The target is an alphaproteobacterial carbon monoxide dehydrogenase, or possibly one domain of it: MDLQNTQVIAAPRSEVWAAINDPDVLKRCIPGCEEIERVSDTELDAKITLKIGPVKASFKGKVTYEDVREPESLTLAGEGSGGVAGSAKGSADVTLKEVPEGTELSYEVRVNISGKIAQLGSRLINSTAKKLTGQFFERLEAEFAQAE

The starting design is a 63-residue minibinder: DEEELTEEELEEDKRIFKKFMAEFVKEMRKNGDEEVDERIAEFKSGYKEYFDDDENLDEIFAQ

Predicted starting complex, target first:
Amino acid sequence: MDLQNTQVIAAPRSEVWAAINDPDVLKRCIPGCEEIERVSDTELDAKITLKIGPVKASFKGKVTYEDVREPESLTLAGEGSGGVAGSAKGSADVTLKEVPEGTELSYEVRVNISGKIAQLGSRLINSTAKKLTGQFFERLEAEFAQAE
Amino acid sequence: DEEELTEEELEEDKRIFKKFMAEFVKEMRKNGDEEVDERIAEFKSGYKEYFDDDENLDEIFAQ
Repeated sequence: MDLQNTQVIAAPRSEVWAAINDPDVLKRCIPGCEEIERVSDTELDAKITLKIGPVKASFKGKVTYEDVREPESLTLAGEGSGGVAGSAKGSADVTLKEVPEGTELSYEVRVNISGKIAQLGSRLINSTAKKLTGQFFERLEAEFAQAE
Repeated sequence: DEEELTEEELEEDKRIFKKFMAEFVKEMRKNGDEEVDERIAEFKSGYKEYFDDDENLDEIFAQ
């Protein structure tokens, strides 16, 4: 399933770029992220617990920065295992463009789920993915809101 | 708003999640997972909270 959106963040492109590349910022922006650590220039290890309807599923895996063109675009690719629940793969293509109001952030997110959790059906999986994606980018924008 | 489910959709979701939970626990038991009782309690709590329904789920976990 694919999700696309564009939003304007009231901050310079270099600051938005730095935030997307900062594991501490990602930990705050990723819903349910319990642990995230950088293990190389392009890889992070992560532990995330998500609630999908009445079910909690914990995933362990990695996030990889791919196709990086600083400060314009990158791809965040993720994959993880939830044990008995199954596996999840996702990617986010992110593009940053300078505009008079700050930075125009565009994203395209793709998600693939396999195993038992995929049996919950596309309606619930898609609505959950849409919610989590929206929360991530909303939280990212909030990192720059309310300048002191 | 995108979240208002019909009664039919709500009952279908309950059925889907009960099947998922039962199969999940069955797999845990097959694997000898030591945390199966904790997982059952978590499932019961999550179901009650999400659906606002005190249905007794013991039967779906009896294998």

The site combines a helical stretch of the target (K116, I117, Q119, L120, R123, L124), the segment from K51 to K56, and the pair V84 and A85. It offers a hydrophobic surface bordered by positive charges, and the binder meets it with two helices. All structures and outcomes here are computational predictions, plausible but not measured in any experiment. Each candidate is built on, and compared with, the best design so far, called the parent sequence.

The first candidate is E9→Q + F24→L + I60→V. Binder F24, in helix 1, lies against target V84 and A85, while E9 and I60 have no lasting contact. It scores above the starting design and becomes the parent sequence. L24 keeps both hydrophobic partners, and Q9 grazes target R123. In helix 2, binder F43 and F51 now meet target P54, although binder R39 loses its hydrogen bond to the backbone of target K56. Leucine seems sufficient at position 24, but no one substitution can be credited.

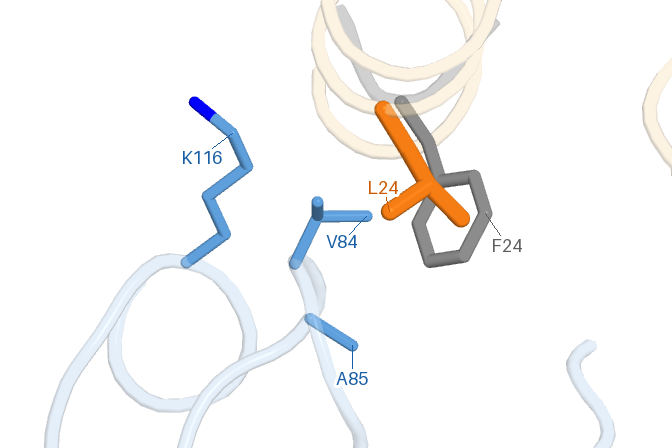
F24→L beside target V84, A85 and K116, with the old side chain gray, the new one orange and target residues blue. Throughout, dashed lines are the polar contacts of just the one model drawn; the discussion ignores those that don't recur across predictions.

Next comes D1→G + M21→A + F51→W. Binder D1 hydrogen-bonds to target S127, M21 touches target V55, and binder F51 rests on target P54. The combination is expected to help, and all three are carried forward. G1 and A21 give up their contacts, while W51 stays on the proline, a good partner for a broad aromatic ring. Binder E12 gains a salt bridge to target R123, Y50 reaches target L124, and R39 recovers its hydrogen bond. These gains may outweigh the loss of binder F17's contacts with target I52, L120 and L124.

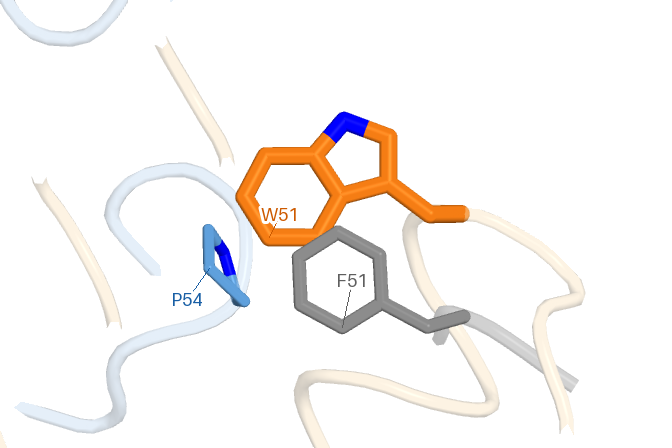
F51→W next to target P54.

In D13→W + I16→S + R39→W + E42→Q, binder D13 starts out salt-bridged to target R123 and I16 lies against target L120. R39 bonds to the backbone of target K56, a residue that E42 brushes. This candidate scores far below the parent sequence. W13 finds target L124, but both salt bridges to R123, from positions 12 and 13, disappear. S16, W39 and Q42 make only glancing contacts. The added hydrophobic bulk probably cannot repay the lost polar interactions.

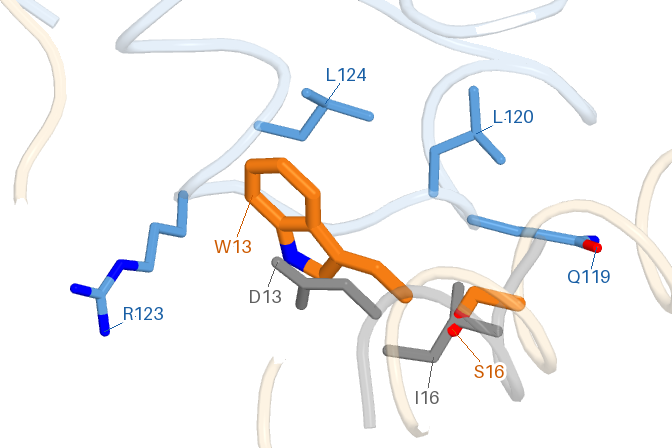
D13→W and I16→S with target Q119, L120, R123 and L124.

The single substitution R39→A shortens the binder side chain that hydrogen-bonds to the backbone of target K56. It is expected to hurt badly, and the model no longer places the binder reliably. The bond alone is an incomplete explanation, since the first candidate advanced without it. Arginine's length or charge may also help to position helix 2.

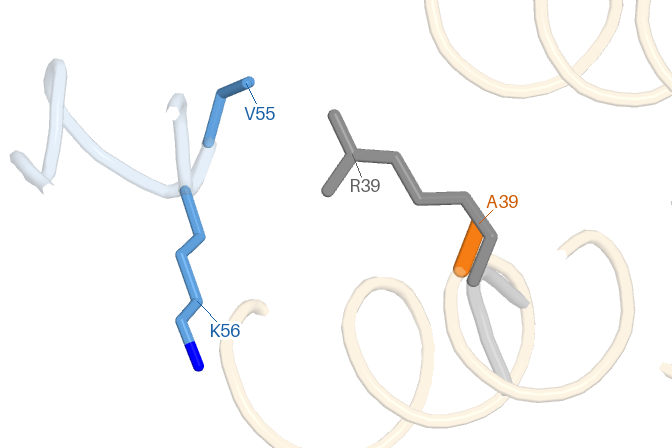
R39→A, overlaid on the parent sequence's pose, near target V55 and K56.

The following candidate is E2→P + Q9→E + A62→P. Binder Q9 now lies against target R123, whereas the loop residues E2 and A62 have no regular partner. The result falls far below the parent sequence, with no dependable bound arrangement. Position 9 is the only one of the three at the interface, which makes it a suspect, although glutamate would seem to suit an arginine and the prolines could matter too.

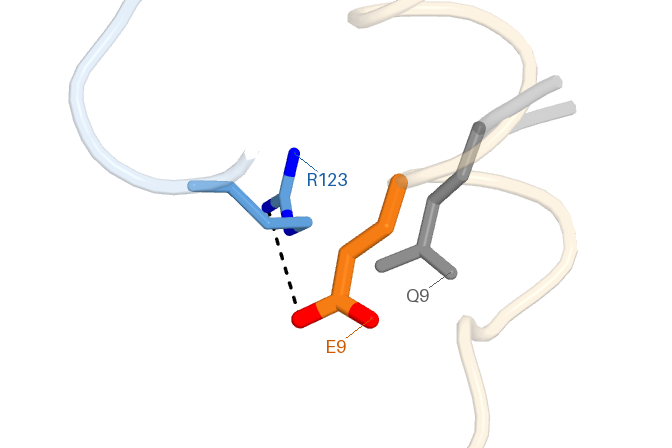
Q9→E beside target R123.

Q9→E + G46→M + W51→F alters binder Q9, against target R123, along with G46 and W51, which touch target P54 lightly and firmly, respectively. A large loss is predicted, and the binder's placement is uncertain. Methionine may crowd the proline, or the smaller ring may cover it less well. Q9→E is also shared with the preceding candidate, so the causes cannot be separated.

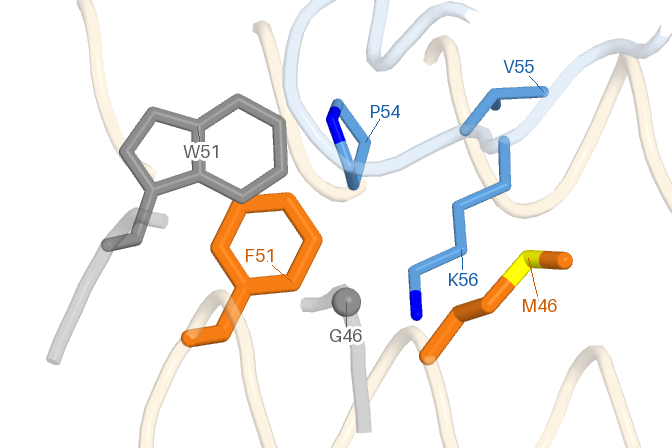
G46→M and W51→F with target P54, V55 and K56.

I16→D puts an acid in place of the binder isoleucine lying against target L120. It scores above the parent sequence and is kept. D16 still touches L120, binder Q9 gains a backbone hydrogen bond with target R123, and L24 settles against target V84. Aspartate is an unexpected neighbor for leucine, but its charge may suit this arginine- and lysine-rich helix, or its smaller size may let helix 1 seat better.

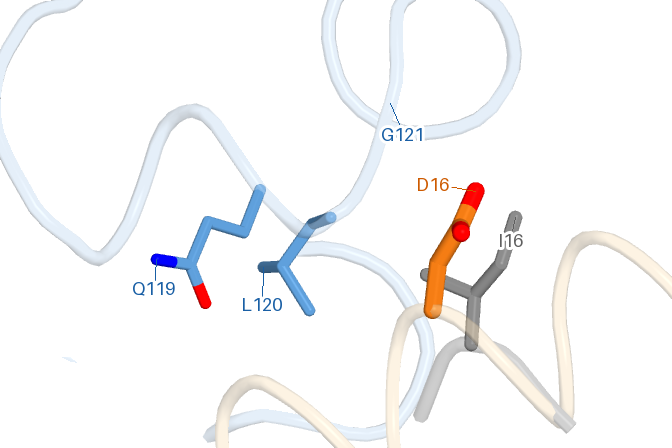
I16→D near target Q119, L120 and G121.

K19→L + E42→D + Y47→L changes binder residues that only skim target Q119, K56 and P54, respectively. The candidate scores about level with the parent sequence, which stays in place. Each replacement keeps the same faint contact, and binder D13 adds one with target L124. These peripheral positions appear to tolerate some variety.

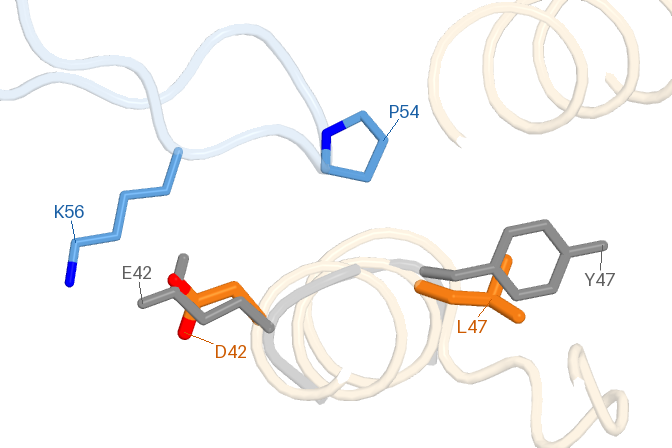
E42→D and Y47→L with target P54 and K56.

Next is L5→R + D13→P + L24→A. Binder L5 grazes target R123, D13 forms a salt bridge with it, and L24 covers target V84 and A85. Together the substitutions are expected to hurt severely. None of the new residues holds a contact, and binder E12 and E27 lose their links to target R123 and V84. Proline may distort helix 1, alanine is probably too short for its patch, and the new arginine may repel R123.

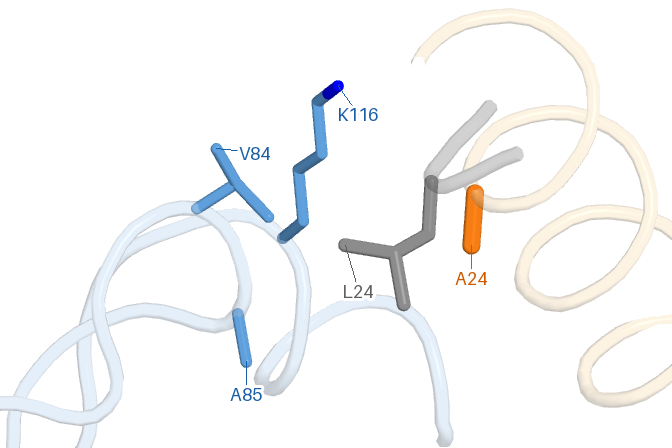
L24→A facing target V84, A85 and K116.

E42→S acts alone on the binder glutamate at the fringe of target K56. It leaves the predicted outcome essentially unchanged and is not adopted. Serine brushes the same lysine, suggesting that the charge contributes little in this parent sequence.

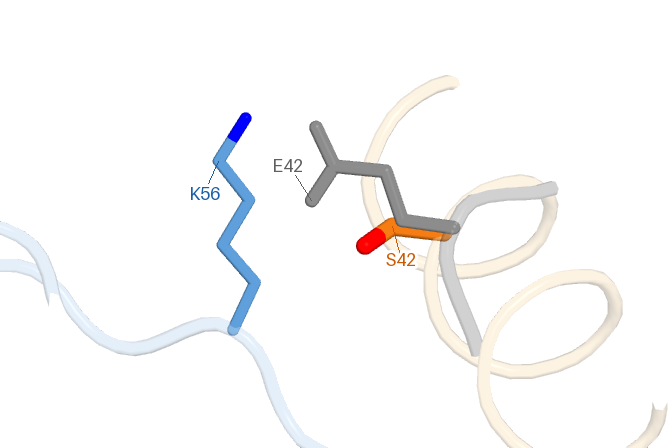
E42→S beside target K56.

E12→I + E23→V + R39→T replaces the binder's salt bridge partner for target R123 and its hydrogen bond partners for target Q119 and the K56 backbone. This one scores below the parent sequence. V23 finds target K116, but I12 and T39 hold no contact, and binder Q9 loses its backbone hydrogen bond. The new nonpolar contact apparently fails to make up for the missing polar ones.

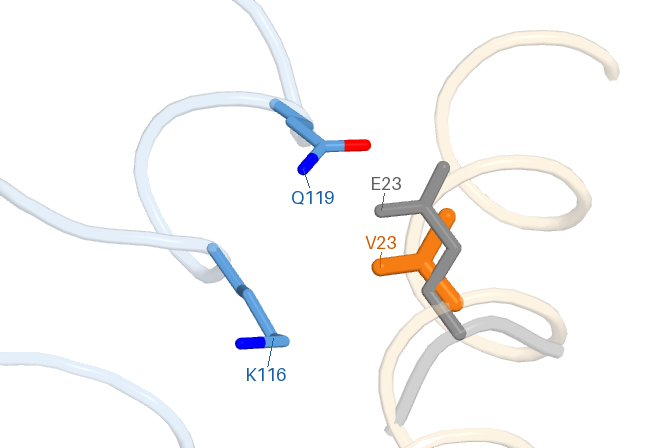
E23→V with target K116 and Q119.

E4→D shortens a binder loop residue with no stable target contact. It is expected neither to help nor to hurt, and the parent sequence stands. D4 also stays clear of the target, so a neutral result is reasonable for a swap that preserves charge.

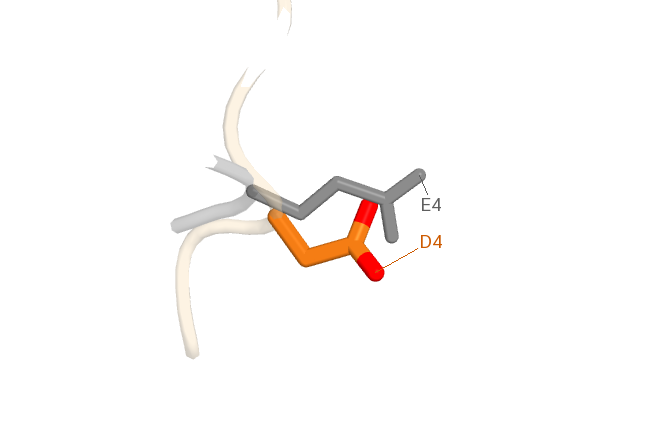
E4→D, with no target residue near enough to be drawn.

In Q9→E + D16→I + N31→Q, binder Q9 initially touches and hydrogen-bonds to target R123, D16 meets target L120, and N31 skims target V84. The candidate scores far below the parent sequence and yields no trustworthy pose. Undoing I16→D probably costs something, but earlier designs docked with isoleucine there. Q9→E has now accompanied the loss of the pose repeatedly. It is never tested alone, however, and the starting design docks with E9, so any harm presumably depends on context.

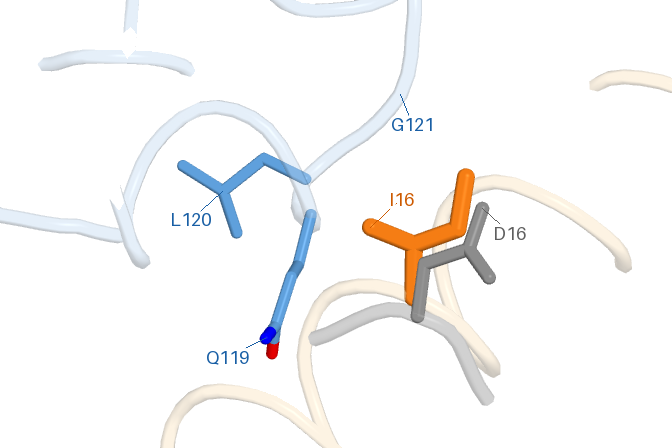
D16→I, overlaid on the parent sequence's pose, near target Q119, L120 and G121.

Y50→I replaces the binder ring that spans target G53, P54 and L124. On its own, it is expected to hurt greatly. I50 retains G53 and P54 but no longer reaches L124. Tyrosine probably matters because it is long and flat enough to bridge the target's loop and helix.

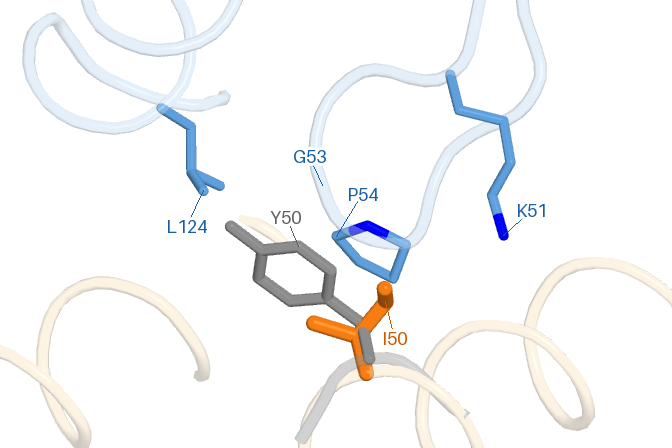
Y50→I among target K51, G53, P54 and L124.

F20→M changes the binder residue nestled among target V55, A85, K116, I117 and L120. The variant scores far below the parent sequence, and the model cannot settle on a bound position. Methionine is also hydrophobic, so the likely requirement is shape: a rigid ring fills this hollow in a way that a slender, flexible chain does not.

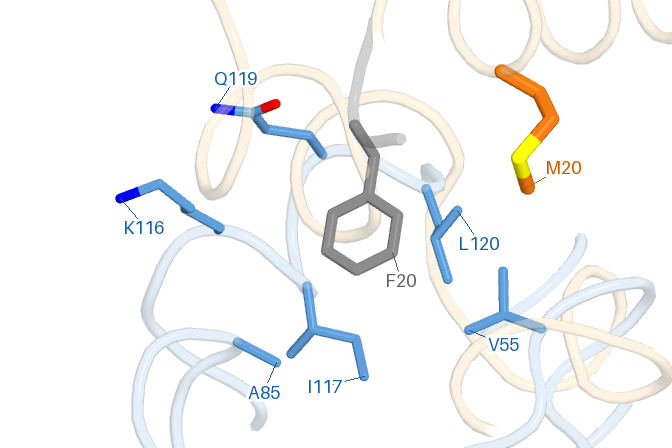
F20→M, overlaid on the parent sequence's pose, among target V55, A85, K116, I117, Q119 and L120.

Another candidate is E2→P + E23→D + N31→Q + F43→L. Binder E2 has no steady partner, E23 hydrogen-bonds to target Q119, N31 grazes target V84, and F43 lies against target V55. The set is expected to help and becomes the parent sequence. D23 keeps the hydrogen bond and adds contact with target K116. P2 remains free, while Q31 and L43 touch their partners lightly. Binder E42 now forms a salt bridge with target K56, perhaps because helix 2 shifts. The new lysine contacts may explain the gain, though no substitution is isolated. E2→P and N31→Q, seen earlier in poorer candidates, are evidently acceptable here.

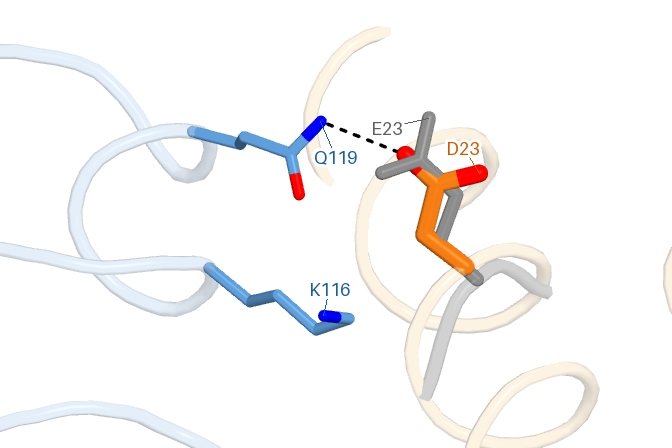
E23→D with target K116 and Q119.

E3→D + D16→N + F20→Y + L24→F alters the binder's uncontacted E3, D16 on target L120, F20 in its hydrophobic hollow, and L24 on target V84 and A85. It scores about the same as the parent sequence, which is retained. D3 stays free, N16 and F24 keep their partners, and Y20 keeps the hollow while also reaching target A85. Binder R39 and E42 lose their bonds to target K56. Tyrosine's acceptance fits the need for a ring at position 20, although gains and losses may be cancelling.

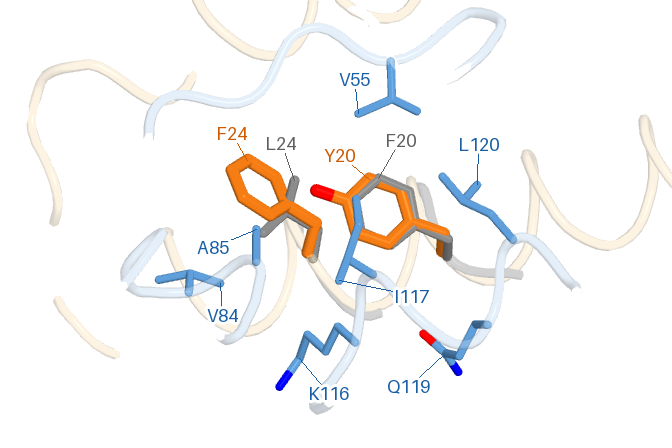
F20→Y and L24→F with target V55, V84, A85, K116, I117, Q119 and L120.

The best design overall is therefore the one produced by E2→P + E23→D + N31→Q + F43→L. It scores far above the start and has a confidently predicted interface: GPEELTEEQLEEDKRDFKKFAADLVKEMRKQGDEEVDERIAELKSGYKEYWDDDENLDEVFAQ

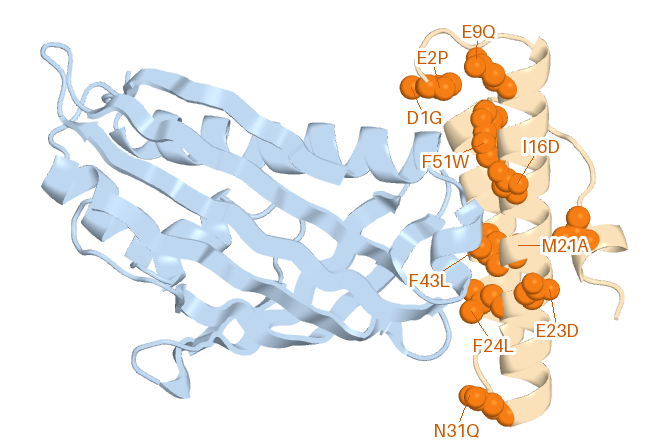
The final complex, with the target pale blue, the binder pale orange and side chains that differ from the start shown as orange spheres.

For this target, the predictions favor a hydrophobic center with a largely acidic rim. At the center, binder position 20 calls for an aromatic ring against target V55, K116, I117 and L120, supported by F17. Position 24 takes leucine or phenylalanine over target V84 and A85, with E27 alongside. Binder Y50 and W51 supply broad rings that link target P54 to L124.

Around the rim, the predictions favor binder Q9, E12 and D13 facing target R123, aspartate over isoleucine at position 16, and D23 beside target K116 and Q119. In helix 2, R39 is preferred near the target K56 backbone, and E49 pairs with target K51, while position 42 is more forgiving. The clearest things to avoid are methionine at 20, isoleucine at 50 and alanine at 39. Evidence from combined substitutions also argues against returning to glutamate at 9, shrinking position 24 to alanine, placing proline in helix 1, and trading the acids at 12 and 13 for hydrophobic side chains.